Mutating a nanobody against a single-stranded DNA-binding protein

The target is single-stranded DNA-binding protein from Nitrospira, possibly just one domain of it.

Target sequence: MTYAHVELVGRVATTPVCAAVGARRVTNLRVAIDRPIQATRPGHTPPLFLSVCIWDHALDHQLPSLTKGQTVKVTGRLDTRTSAHTGLTYTHVVTDHIELMPPEVHRRAA

Starting nanobody, numbered sequentially along the chain: QVQLQESGGGLVQAGGSLRLSCAASGSISVDDIVGWYRQAPGKQREFVAISYDRDTWYAGSVKGRFTISRDNAKNTVYLQMNSLEPEDTAVYYCNVMDPVPDYWGQGTQVTVSA

The two are predicted to dock like this:
Amino acid sequence: MTYAHVELVGRVATTPVCAAVGARRVTNLRVAIDRPIQATRPGHTPPLFLSVCIWDHALDHQLPSLTKGQTVKVTGRLDTRTSAHTGLTYTHVVTDHIELMPPEVHRRAA
Amino acid sequence: QVQLQESGGGLVQAGGSLRLSCAASGSISVDDIVGWYRQAPGKQREFVAISYDRDTWYAGSVKGRFTISRDNAKNTVYLQMNSLEPEDTAVYYCNVMDPVPDYWGQGTQVTVSA
């Protein structure tokens, strides 16, 4: 048996776009996830930018509108989808659960 | 309808400069994640520069010589290329990452002669 389950924490990197699909609604966004810094490779690697979709059943009624810059924790599954707009197939995360995380704050001496 | 339109490519001598522009139209916004990639003949398309939030990233081969920028009011992304070398010869592509798949321009040819 094989499967692809995902848990990620990242920043909302694009303005979320909500669209109707039949009687359902889906919200699409990109999440930026920092990549590990390798000690033997100087310089900076850009974040991993993952496509995430959130169907209306996965949204908590109490969750505020998602906006760019917010830190989120997403759990779900990896899947592929073919864009009706471009015809291209891409990998994305289909969300089971999403929550807002506190923004990372630089710690200060007490 | 043209969604991303690159311009500013051409032939330039080594040591010269070029400024590439990428105008986005329609619902495409350059406010989020924008970038430049390039592809030389017979090679894979490679990362050149990405701008996201207040941060920028550059391929090691271009860092210090190329600068990505954007003008949100004009919905346009730029790549300033200085101290060009023959190895910079490639087709340069503008990229905008949207929540759905990326948008790509048609590319603009940059040729750097020795």

All structures and binding effects here are computed, not measured.

1. The first candidate is D32N/D53Q/Y103R. Binder D32 (CDR1) contacts target T14, T15 and K68, D53 (CDR2) forms a salt bridge with target R11, and Y103 (CDR3) rests on target H85. Benchmarked against the starting design, our first template, it ranks far lower for predicted binding. The model cannot place it reliably. Removing acids and adding arginine may suit this basic surface poorly.

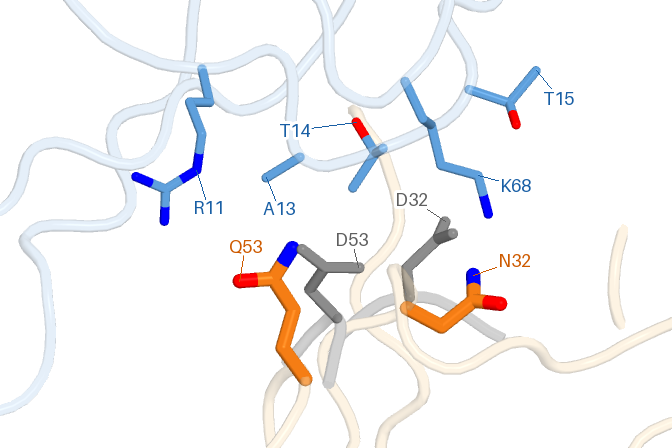
D32N/D53Q near target R11, T15 and K68, with old side chains gray, new ones orange and target residues blue. The close-ups each come from a single predicted structure, whose polar contacts are dashed; the text counts only contacts that most of the models share.

2. Next comes I33T/D98N/V100L. In CDR1, I33 lies against target A13, T14 and F49; in CDR3, D98's backbone hydrogen-bonds to target R30, and V100 touches target N28 and Y90. The mutations leave the binder's predicted hold looser than the template's. N98 keeps the backbone bond, L100 retains only Y90, and T33 bonds to A13's backbone but leaves T14. Poorer nonpolar packing may contribute.

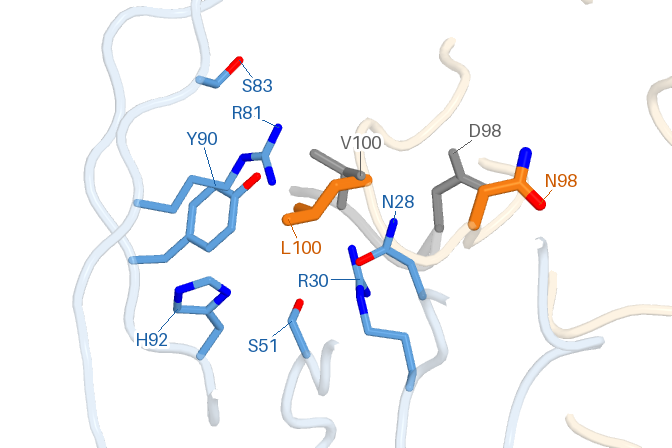
V100L/D98N near target N28, R30 and Y90.

3. D53E/P99L lengthens the acid paired with target R11 and replaces a CDR3 proline nestled among target T14, V17, N28 and L29. The variant is expected to lose affinity. E53 only grazes R11, while L99 gains a backbone bond to target R30 but keeps only V17 of the proline's neighbors. Both side chains may be too long.

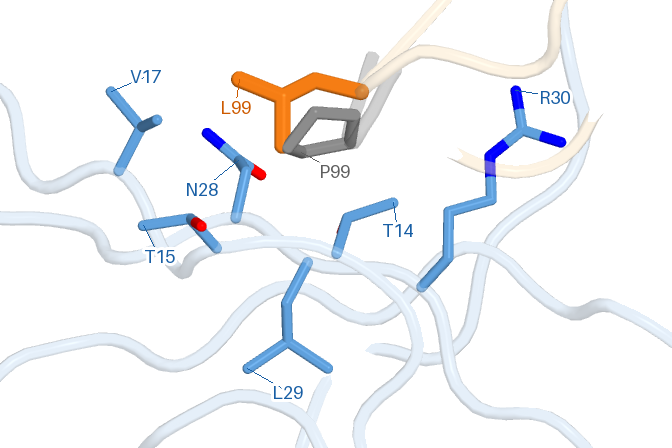
P99L near target T14, V17, N28 and L29.

4. D32K/V100A/P101A reverses the charge facing target K68 and trims CDR3, where V100 touches target N28 and Y90, and P101 target S83 and Y90. Its predicted binding ranks about level with the template, which stays. K32 finds no lasting partner and binder D53 loses its salt bridge, but A100 and A101 make backbone hydrogen bonds to Y90 and target R30, respectively, perhaps compensating.

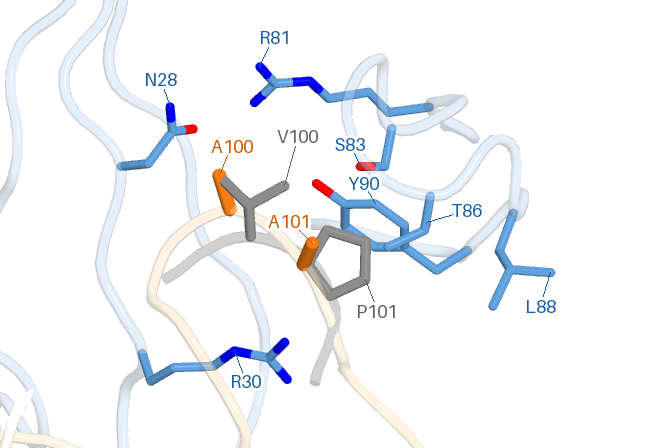
V100A/P101A near target N28, R30, S83 and Y90.

5. D32L/P99L puts leucines in place of the aspartate at target T14, T15 and K68 and the proline beside target V17. The modelled grip is looser than the template's. L32 has no stable contact, and L99 reaches V17 and target N28 but misses T14 and L29. Both P99L candidates have fallen behind, suggesting a poor fit, though neither isolates it.

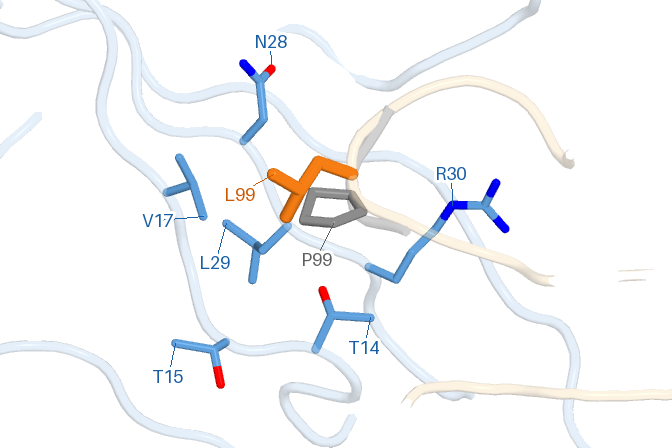
P99L beside target V17 and N28.

6. I50L/P101E changes a CDR2 residue touching target P46 and the proline against target S83 and Y90. The variant is predicted to gain affinity and becomes the template. L50 additionally reaches target F49. E101 hydrogen-bonds to S83 and Y90, and through its backbone to target R30. Glutamate plausibly helps by accepting bonds from hydroxyls and supplying the backbone NH that proline lacks.

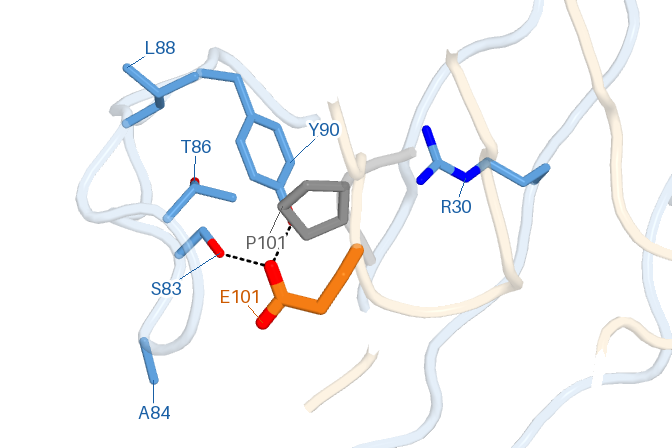
P101E near target R30, S83 and Y90.

7. In P99A/V100L, the outgoing proline touches target T14 and V17, while the valine touches target N28 and bonds through its backbone to target R81. Compared with the template, it ranks higher for predicted binding, so both mutations carry forward. A99 keeps V17, L100 preserves the valine's contacts, and binder D32 regains T14. Replacing proline with a small residue may let the loop settle. V100L also appeared in unsuccessful candidate 2, so its surroundings may matter.

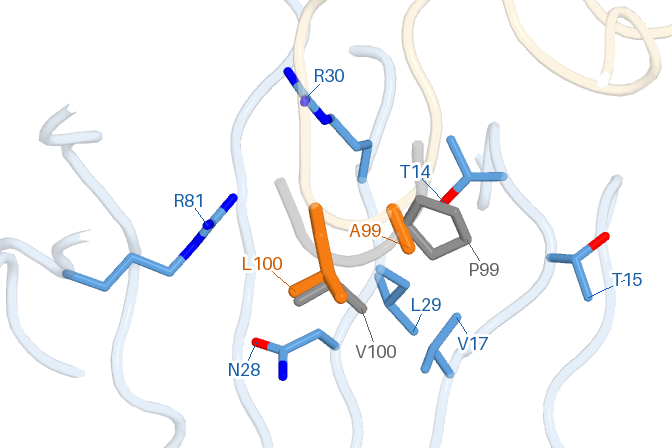
P99A/V100L near target V17, N28 and R81.

8. I33Y/L100I alters the isoleucine on target A13, T14 and F49 and the leucine at target N28 and R81. The computed hold is looser than the template's. I100 reproduces the leucine's contacts, whereas Y33 keeps only F49. As with threonine earlier, packing against A13 and T14 disappears, hinting that isoleucine's shape suits this patch.

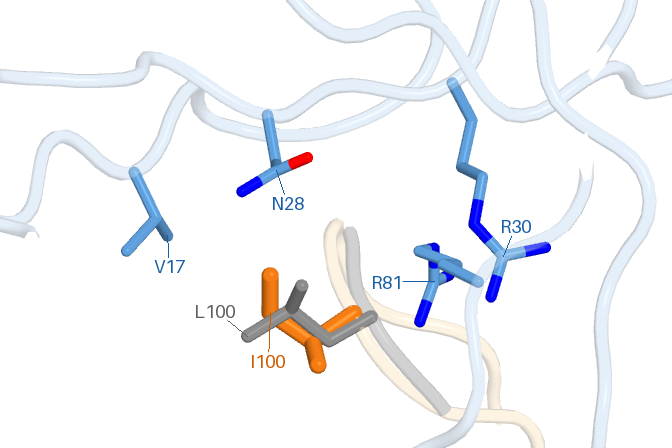
L100I near target N28 and R81.

9. E101L/D102V replaces neighboring CDR3 acids. E101 now hydrogen-bonds to target R30, S83, T86 and Y90; D102 forms a salt bridge with R30 and contacts Y90. The variant should lose affinity, according to the prediction. L101 keeps the backbone bond to R30 and touches target H85, while V102 merely brushes R30. Nonpolar side chains cannot bond to the hydroxyls, a likely cost.

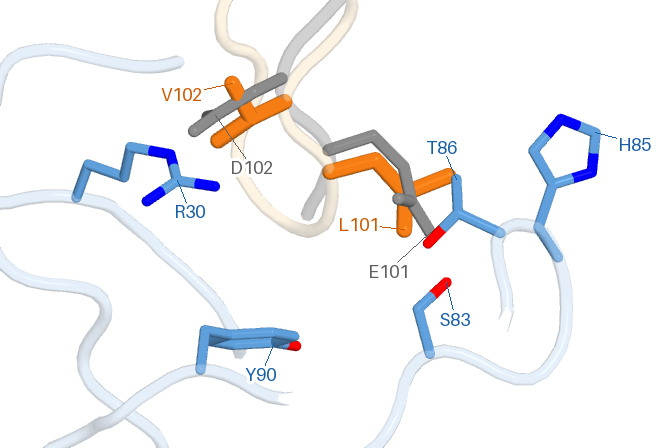
E101L/D102V near target R30, S83, H85 and Y90.

10. D55K/L100A/E101P reverses a CDR2 charge now paired with target R11, shortens the leucine on target N28, and restores proline where glutamate bonds to target R30, S83, T86 and Y90. Against the template, predicted binding ranks lower. A100 keeps N28 and makes backbone bonds to target R30 and S51, but K55 has no steady partner and P101 loses the glutamate's bonds. Those polar losses probably outweigh the gains.

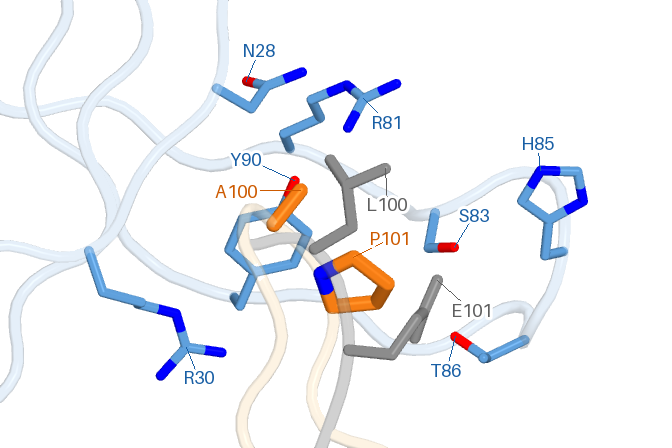
L100A/E101P near target N28, R30, S83 and Y90.

11. D32E/D98S changes the aspartate contacting target T14, T15 and K68 and the one whose backbone bonds to target R30. The predicted hold is about as it was, and the template stays. E32 keeps T14 and T15's backbone, while binder D31 takes over the K68 salt bridge. S98 retains the R30 bond, which needs no particular side chain.

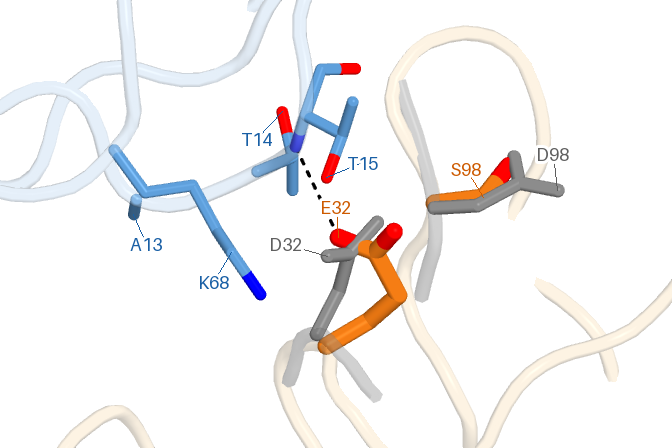
D32E/D98S, with target T14, T15 and K68.

12. In L50W/Y58F/L100M, L50 rests on target F49, CDR2's Y58 skims target G43 and H44, and L100 meets target N28 and R81. The variant is expected to lose affinity. W50 adds target P46, F58 and M100 behave like their predecessors, and binder D32 loses a bond to target T15. These small shifts do not clearly explain the decline.

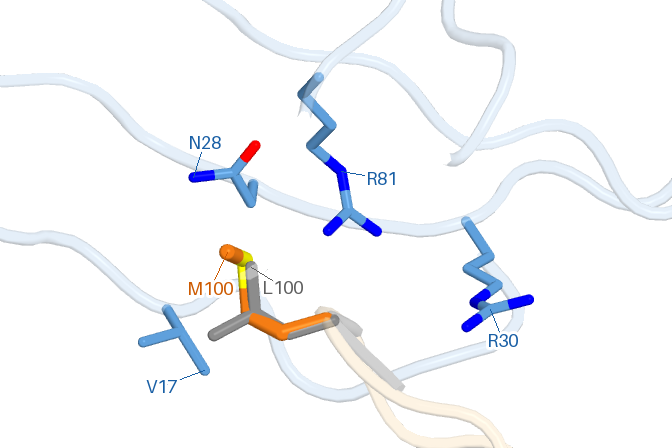
L100M near target N28 and R81.

13. D32E/L50V/W57L changes the acid at target T14, T15 and K68, the leucine on target F49, and a CDR2 tryptophan against target P46 and P47. It ranks above the template for predicted binding and replaces it. E32 keeps T14 and T15, binder D31 pairs with K68, V50 retains F49, and L57 hardly reaches P47. Since D32E was in a neutral candidate earlier, the smaller CDR2 residues may ease the fit, though the contacts leave this open.

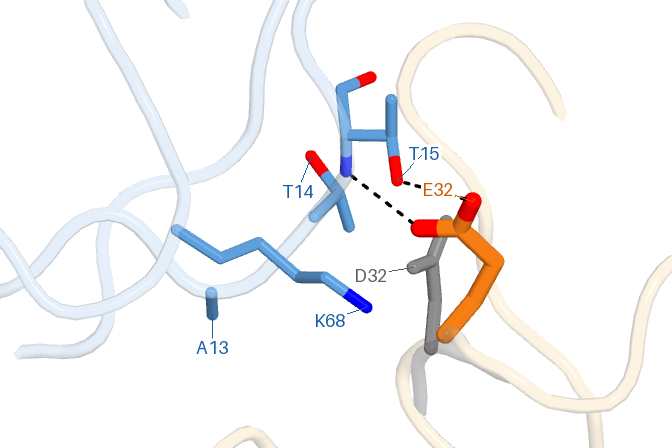
D32E near target T14, T15 and K68.

14. D98Y/L100W introduces aromatics where the backbone of D98 bonds to target R30, and L100 touches target N28 and bonds to target R81. The modelled grip becomes far looser than the template's. Y98 keeps its bond and W100 lies against N28, R81 and target Y90, but the backbone bonds from position 100 to R81 and from binder E101 to R30 vanish. The bulky rings probably displace the loop.

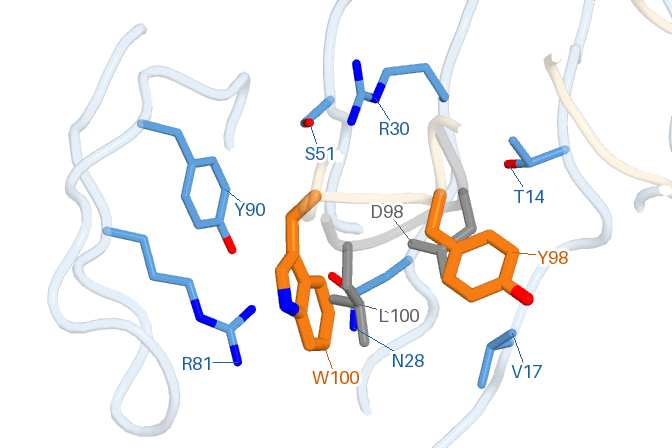
L100W/D98Y near target N28, R30, R81 and Y90.

15. In D31E/E32G/Y52G, CDR1's D31 pairs with target K68, E32 contacts target T14 and T15, and CDR2's Y52 covers target A13, A32, P47 and F49. The variant is predicted to lose much affinity relative to the template. None of the new residues holds a stable contact. Losing the tyrosine's broad nonpolar surface along with CDR1's polar bonds is the likely reason.

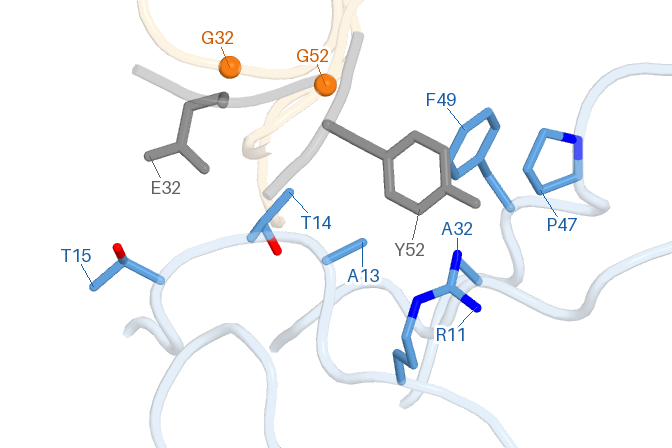
Y52G/E32G near target A13, T15, A32 and F49.

16. R54K/D102N changes a CDR2 arginine that scarcely meets target R11 and the aspartate engaging target R30 and Y90. Predicted binding ranks about equal, and the template stays. K54 makes no lasting contact and N102 loses the salt bridge, but binder M97 reaches R30 and binder L100 bonds to Y90. The bridge therefore seems replaceable.

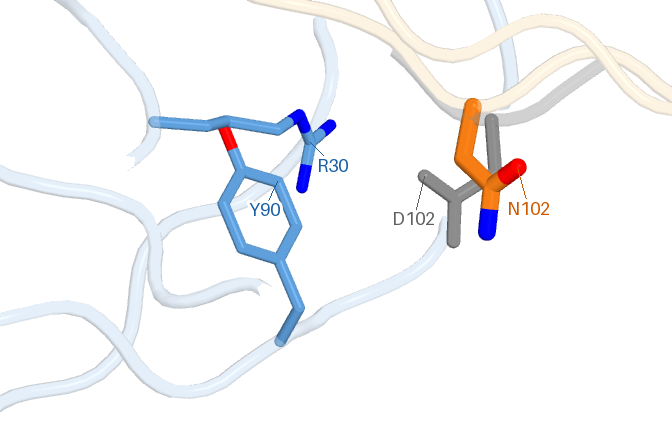
D102N near target R30 and Y90.

The best design is candidate 13, which carries D32E/I50V/W57L/P99A/V100L/P101E. It has a confidently modelled interface and ranks far above the start for predicted binding.

Final sequence: QVQLQESGGGLVQAGGSLRLSCAASGSISVDEIVGWYRQAPGKQREFVAVSYDRDTLYAGSVKGRFTISRDNAKNTVYLQMNSLEPEDTAVYYCNVMDALEDYWGQGTQVTVSA

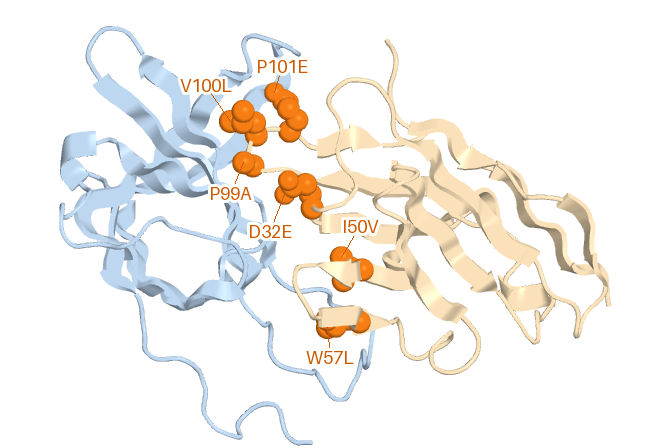
The final complex, with the target pale blue, the binder pale orange and side chains that differ from the start as orange spheres.

The predictions favor a nonpolar core flanked by acids, although grouped mutations leave individual contributions uncertain. Binder I33, Y52, V50 and M97 gather around target F49, with isoleucine and tyrosine also covering target A13. Acids at binder 31, 53 and 55 meet target K68 and R11, and one at 32 bonds to target T15.

In CDR3, the predictions favor small alanine at 99 beside target V17, medium-sized leucine at 100 against target N28, and glutamate at 101 for the hydroxyls of target S83 and Y90, with backbone bonds to target R30 and R81. Serine at 98 and asparagine at 102 appear tolerated, and 57 needs no large ring. They disfavor leucine at 99, paired aromatics at 98 and 100, paired nonpolar residues at 101 and 102, replacing I33, and cutting E32 and Y52 together to glycine.